Substitutions in a minibinder against a Spirulina copper chaperone

The target is a copper chaperone from unclassified Spirulina.

Target sequence: MPVQLKVPTMVCSACVKTITTAITNHLPTATVSADLDRHLLTVTEATDPQQVQGWIEAAGHEVASS

Starting binder sequence: SNNGKKMSRKEMEEFADQQAAELRVYFRKLKKEGKSPKEIKRHAAKQIKLFGKFVESQLNEKDAKEGTEIYKKRLEKVADEVIKEN

Predicted starting complex, target first:
């Protein structure tokens, strides 16, 4: 099942690109999509939601609890 | 495409230009929502920090610092311009 995380600091398409790069560097086969209105990121092929959150936070972005 | 590995300096400059344009629209939205100049500047500072962290992962340290300083000046100007609009 895809991992879905809320990323309040993801406010523009450039933010999506930086976050996507951070994730695909670790999971090259992942598909990353974003809904900027809801600040929601969806990641396929993810192994662990906490691991994905860690990569996002390492990129400087915040991950919110739902 | 080769975006998955590294971005060229040219691609980074285009990325910064696109982001600055999108953030101008976003800052105008914040102003319309009643956010203060201080809050708009806080959002700008956050985006500058995020940009800097990203370019450090993509470019050597010298190019990353240079790119971040150029972007910082540009985005601070964008925020100031939006704050001044009336």
């Amino acid at each position: 099942m895809p991992v879905q995380l809320k990323v309040p600091t993801m406010v523009c398409s450039a933010c999506v690109k930086t976050i996507t790069t951070a994730i695909t560097n670790h999971l090259p086969t992942a598909t990353v999509s974003a809904d900027l209105d809801r600040h929601l990121l969806t990641v396929t092929e993810a192994t662990d939601p906490q691991q994905v959150q860690g990569w996002i936070e390492a990129a400087g972005h915040e991950v919110a609890s739902s | 495409s080769n975006n998955g590995k590294k971005m060229s300096r040219k691609e980074m400059e285009e990325f910064a230009d696109q982001q600055a344009a999108e953030l101008r629209v976003y800052f105008r939205k914040l102003k319309k929502e009643g956010k203060s100049p201080k809050e708009i500047k806080r959002h700008a500072a956050k985006q500058i920090k995020l940009f800097g962290k990203f370019v450090e992962s993509q470019l050597n340290e010298k190019d990353a610092k240079e790119g971040t300083e150029i972007y910082k000046k540009r985005l601070e100007k964008v925020a100031d311009e939006v704050i001044k609009e009336n």

All structures and binding effects described here are computed predictions, not experimental measurements.

Trial 1. The starting binder, the first template, receives K to R at position 46, K to Y at 53 and Q to L at 58. K46 forms a salt bridge with target E62, K53 hydrogen-bonds to the target's A58 backbone and rests on its A59 and G60, and Q58 grazes target T21. The variant ranks worse and is dropped. It has no reliable pose; losing either lysine's contacts may be the cost.

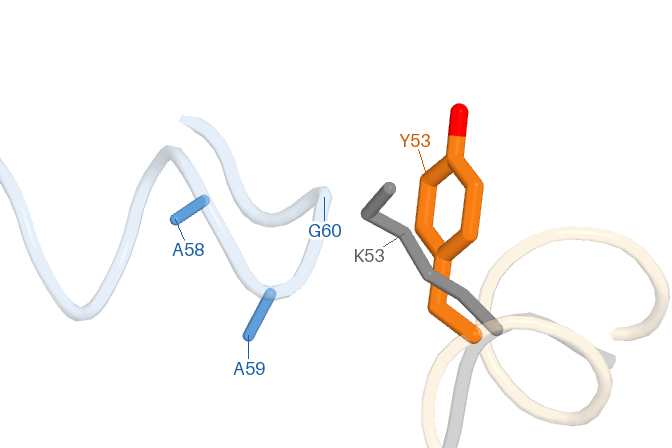
K to Y at position 53, with the old side chain gray, the new one orange and target A58, A59 and G60 blue. Here and below, any dashes link polar atoms that lie close in one sampled model; the description keeps to bonds found in a majority of the models.

Trial 2. The substitutions are Q to N at position 18, Y to L at 26 and K to H at 46. Q18 has no stable contact, Y26 lies against target V11, and K46 pairs with target E62. This design ranks far worse than the template. Its placement is uncertain, but histidine, shorter and mostly uncharged, probably cannot maintain the salt bridge.

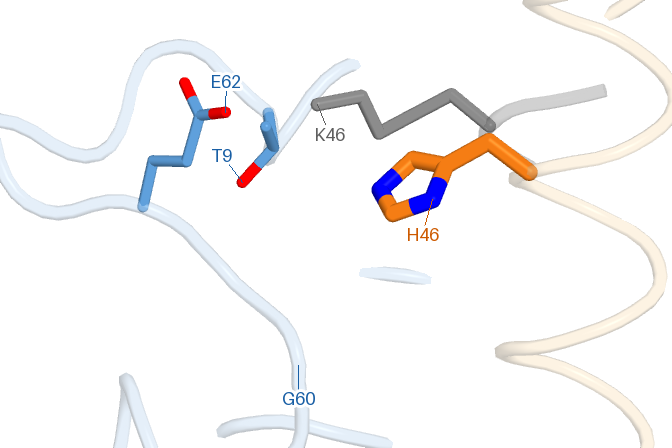
K to H at position 46, near target T9, G60 and E62.

Trial 3. The binder takes Q to M at position 19, A to S at 21 and L to V at 50. Q19 rests on target A14, A21 has no lasting contact, and L50 lies against target G60 and H61. The result ranks far better and becomes the template. M19 stays on target A14, S21 remains uninvolved, and V50 adds target T18 to leucine's partners, while binder E22 loses a hydrogen bond to target S13. Compact valine may seat the second helix better, and methionine may suit alanine's methyl group better than a polar amide does, but neither is tested alone.

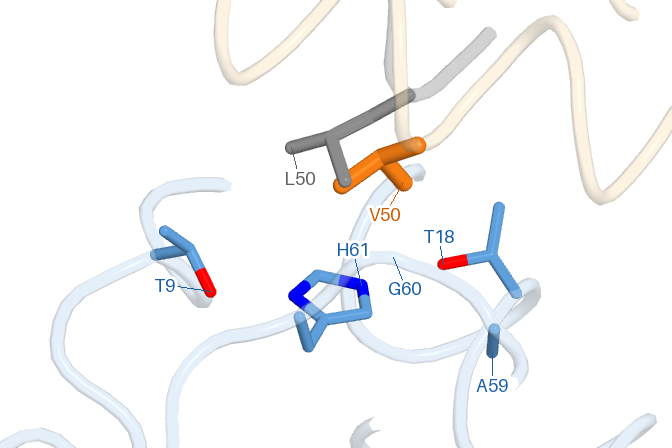
L to V at position 50, among target T9, T18, A59, G60 and H61.

Trial 4. Three lysines without stable target contacts change: K to E at position 5, in a loop, and K to Q at 62 and K to E at 65, in the third helix. Together the substitutions are predicted to stabilize the complex, and they join the template. The new residues do not engage the target either, so contacts do not explain the gain; reduced positive charge might contribute.

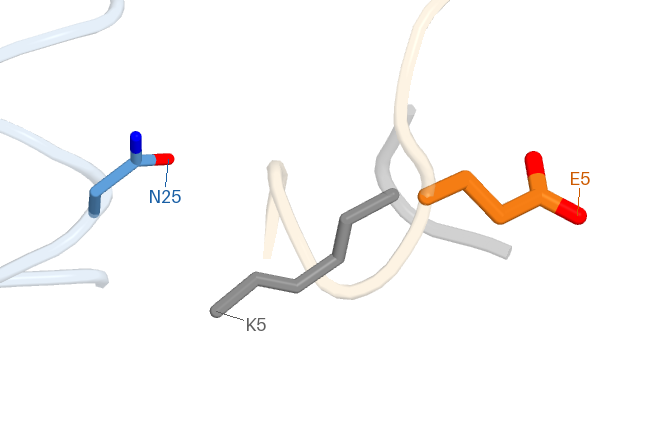
K to E at position 5, shown with target N25.

Trial 5. This trial combines R to E at position 24, H to L at 43 and K to R at 49. Only K49 consistently touches the target, at G60. The ranking is about the same, and the template stays. None of the new residues holds a contact, while binder L23 gains target C12 and binder K46 leaves target T9. These small changes may offset one another.

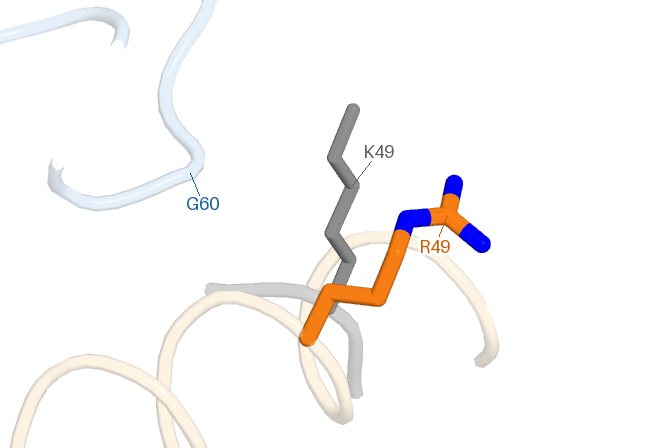
K to R at position 49, shown with target G60.

Trial 6. The changes are S to I at position 1, Q to W at 47 and F to Q at 54. S1 has no regular partner, Q47 hydrogen-bonds to the target's T9 backbone, and F54 covers T18 and T21 on a target helix. The variant ranks far worse. No dependable pose emerges. Tryptophan may crowd the backbone that glutamine bonds to, and position 54 gives up a broad nonpolar face.

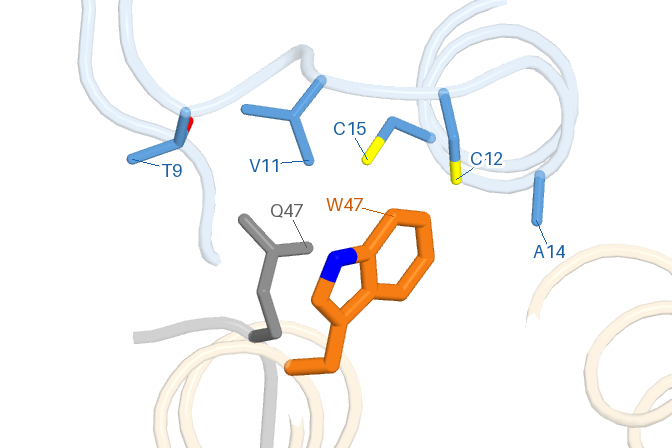
Q to W at position 47, with target T9, V11, C12, A14 and C15.

Trial 7. The first helix receives F to M at position 15, E to K at 22 and Y to H at 26. On the target, A14, K17 and T18 support binder F15, and V11 supports binder Y26. Binder E22 lies against target C12 and S13 and hydrogen-bonds to the S13 and A14 backbone. Strong destabilization of the complex is predicted. The binder cannot be placed reliably. Glutamate can accept hydrogen bonds from backbone amides at the start of a helix and lysine cannot, which may explain part of the loss.

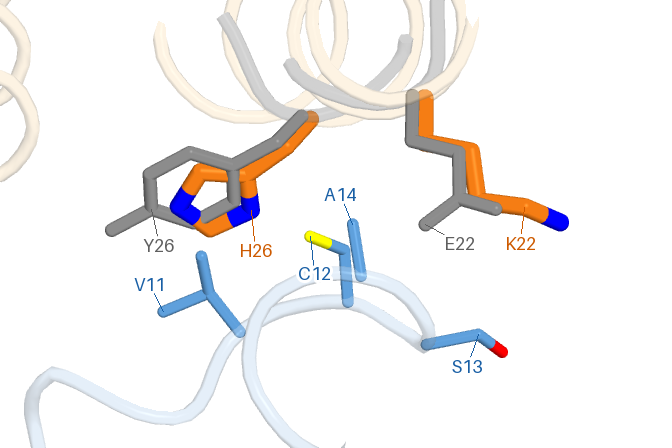
E to K at position 22 and Y to H at 26, overlaid on the template's pose beside target V11, C12, S13 and A14.

Trial 8. Here S to T at position 8 and T to I at 68, both outside the interface, accompany K to R at 49, where lysine touches target G60. The design ranks about level with the template and is not adopted. R49 only brushes that glycine, and the other two remain uninvolved. As in trial 5, this contact appears to matter little.

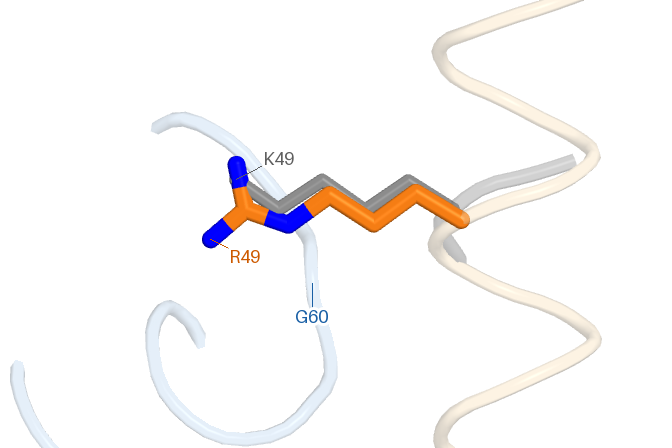
K to R at position 49, beside target G60.

Trial 9. The substitutions are N to L at position 2, M to L at 19 and Y to W at 26. N2 has no stable contact, M19 meets target A14, and Y26 meets target V11. The combination ranks far worse. L19 and W26 keep those partners, and L2 grazes target T21. Binder K29 gains a salt bridge to target D37 and V50 trades target T18 for T9, while binder K46 and K49 lose their packing against target E62 and G60. The new shapes may disturb the second helix's fit.

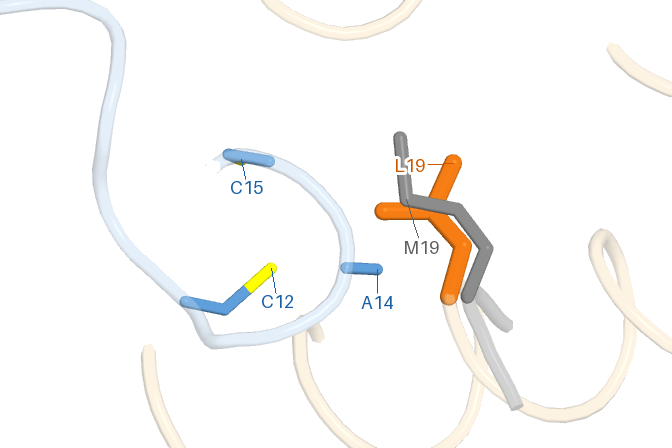
M to L at position 19, near target C12, A14 and C15.

Trial 10. The second helix takes V to S at position 50, K to M at 53 and F to T at 54. V50 sits against target T18, G60 and H61, K53 against target A59, and F54 against target T18 and T21. These changes are predicted to destabilize the complex greatly. S50 merely skims target A59 and H61, T54 skims target T18, and M53 moves to target A58. Smaller polar residues at 50 and 54 probably leave this patch underfilled.

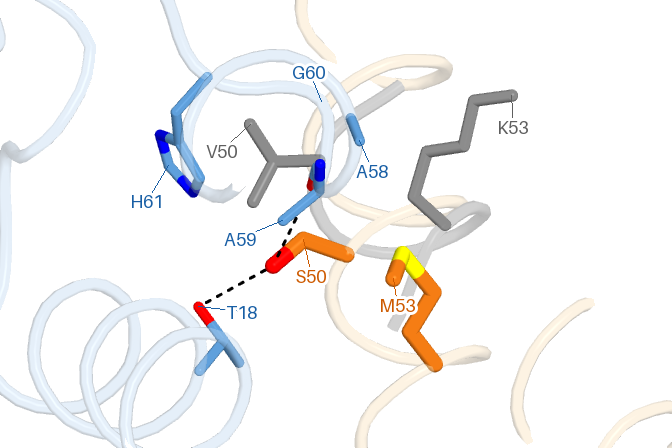
V to S at position 50 and K to M at 53, with target T18, A58, A59, G60 and H61.

Trial 11. This variant carries K to I at position 46, Q to A at 47 and F to V at 54. K46 touches target T9 and pairs with target E62, Q47 bonds to the T9 backbone, and F54 covers target T18 and T21. It ranks far worse than the template. Although the pose is unresolved, isoleucine and alanine cannot supply those polar interactions, and valine likely covers less surface.

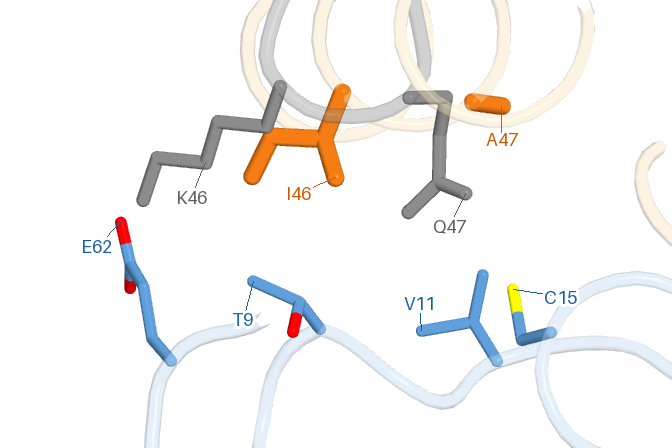
K to I at position 46 and Q to A at 47, with target T9, V11, C15 and E62.

Trial 12. The binder receives Y to I at position 26, K to Q at 46 and K to E at 49. The old residues contact, respectively, the target's V11, its T9 and E62, and its G60. A far worse ranking follows. I26 keeps its partner, Q46 retains target T9 but replaces the salt bridge with a hydrogen bond, and E49 disengages. Removing positive charge near target E62 is a plausible cause.

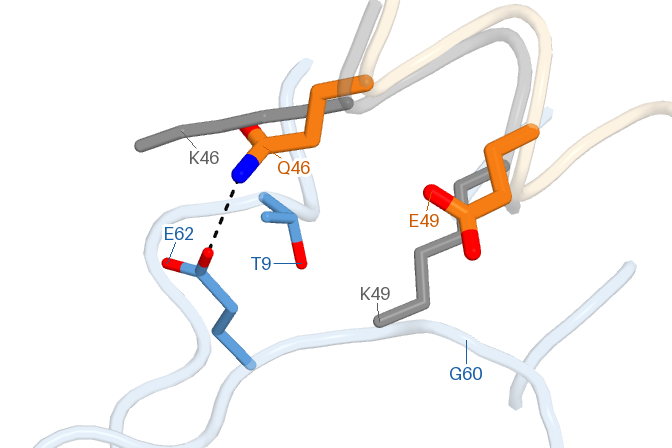
K to Q at position 46 and K to E at 49, near target T9, G60 and E62.

Trial 13. Three aromatic residues change: F to L at position 15, Y to N at 26 and F to L at 54. F15 spans target A14, K17 and T18, Y26 meets target V11, and F54 covers target T18 and T21. The complex is predicted to be much less stable. L15 only grazes target A14 and T18, L54 loses target T21, and N26 stays on target V11. Leucine is hydrophobic but seems too small to replace the rings along this helix.

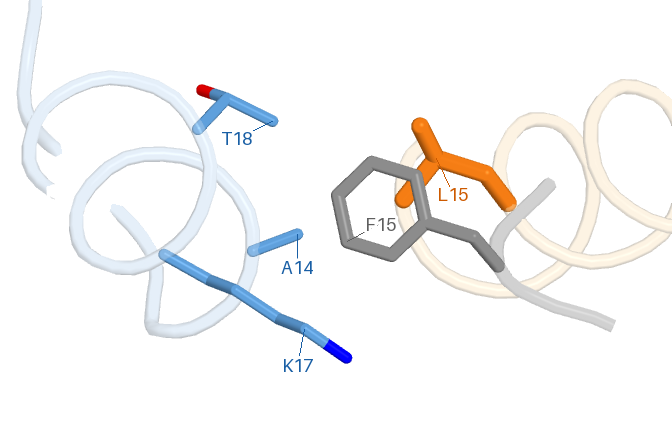
F to L at position 15, facing target A14, K17 and T18.

Trial 14. F to L at position 15 now comes with K to V at 46 and F to Q at 54. The phenylalanines cover the target helix between A14 and T21, and K46 contacts target T9 and E62. This design ranks far worse. L15 and V46 make only glancing contacts, while Q54 touches target T18 and hydrogen-bonds to target H61. That bond and a new salt bridge from binder K29 to target D37 apparently cannot repay the lost packing and pairing with E62.

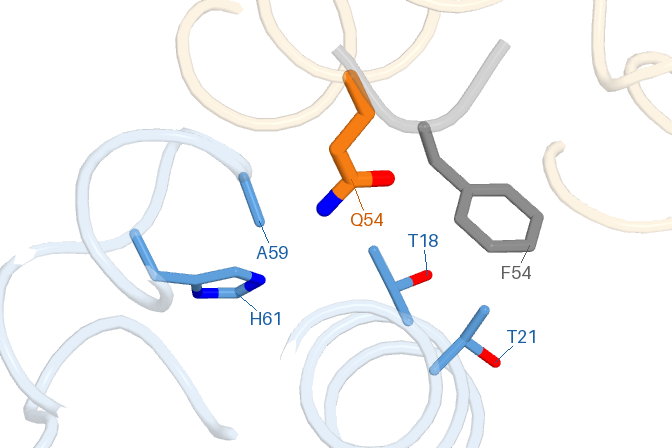
F to Q at position 54, with target T18, T21, A59 and H61.

Trial 15. The substitutions are M to P at position 19, E to D at 22 and F to Y at 54. M19 rests on target A14, E22 bonds to the target's S13 and A14 backbone, and F54 covers target T18 and T21. The variant ranks far worse. The binder shifts: P19 still meets target A14, D22 keeps only the bond to A14, Y54 loses target T21, and binder F15 loses its packing. Proline may distort the first helix, and aspartate's shorter reach may add to the displacement.

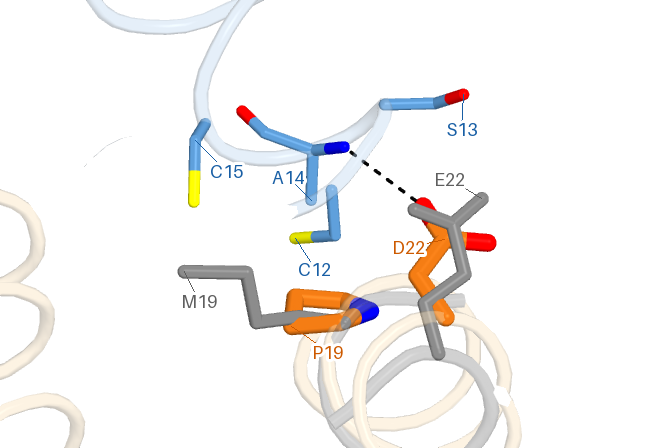
E to D at position 22 and M to P at 19, near target C12, S13, A14 and C15.

Trial 16. The changes are E to F at position 22, L to Y at 23 and K to D at 49. E22 bonds to the target's S13 and A14 backbone, L23 brushes target V11 and C12, and K49 touches target G60. The set is predicted to destabilize the complex severely. No trustworthy pose results. Phenylalanine cannot make glutamate's hydrogen bonds, and two new rings may crowd the target around C12.

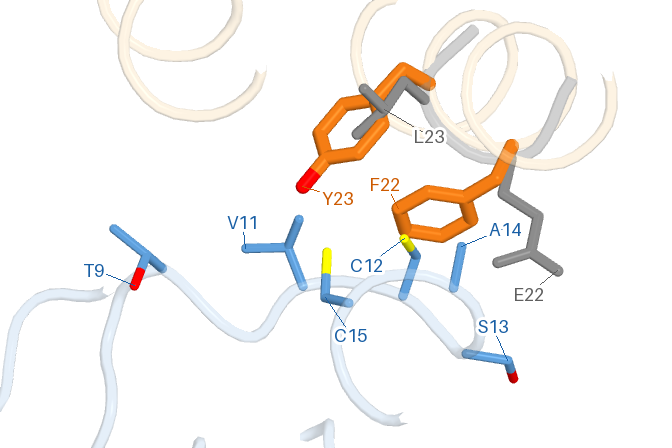
E to F at position 22 and L to Y at 23, overlaid on the template's pose with target T9 and V11 through C15.

The best design is the template from trial 4, which ranks far better than the start. It carries M19, S21 and V50 from trial 3, plus E5, Q62 and E65.

Final binder sequence: SNNGEKMSRKEMEEFADQMASELRVYFRKLKKEGKSPKEIKRHAAKQIKVFGKFVESQLNEQDAEEGTEIYKKRLEKVADEVIKEN

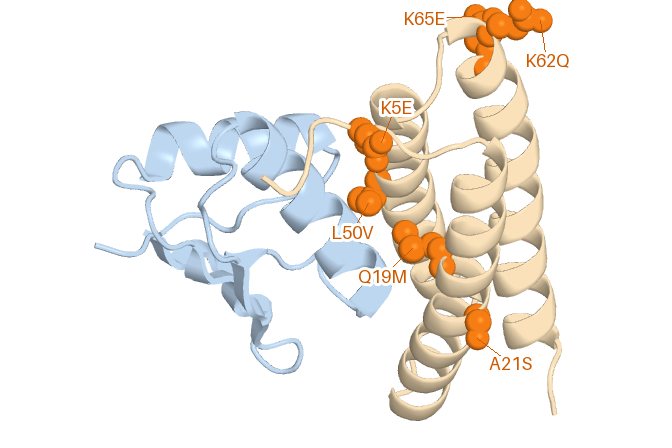
The whole final complex, with the target pale blue, the binder pale orange and side chains that differ from the start as orange spheres.

The predictions favor a binder that covers the target helix from A14 to T21 with nonpolar side chains: phenylalanine at positions 15 and 54, methionine at 19, and a compact valine at 50 that spans target T18, G60 and H61. Polar anchors flank this patch. Glutamate at 22 bonds to the target's S13 and A14 backbone, glutamine at 47 bonds to its T9 backbone, and lysine at 46 pairs with its E62. At the edges, binder Y26, K53, M7 and Q18 rest on target V11, A59, K17 and A14, respectively. Position 49 tolerates arginine, and replacing the lysines at 5, 62 and 65 is favored as a group.

The predictions disfavor designs with smaller or more polar residues at 15 and 54, serine at 50, proline at 19, no positive charge at 46, an acidic residue at 49, or a replacement for E22, Y26 or Q47. Because every trial changes several positions, these preferences are inferred from combinations of substitutions.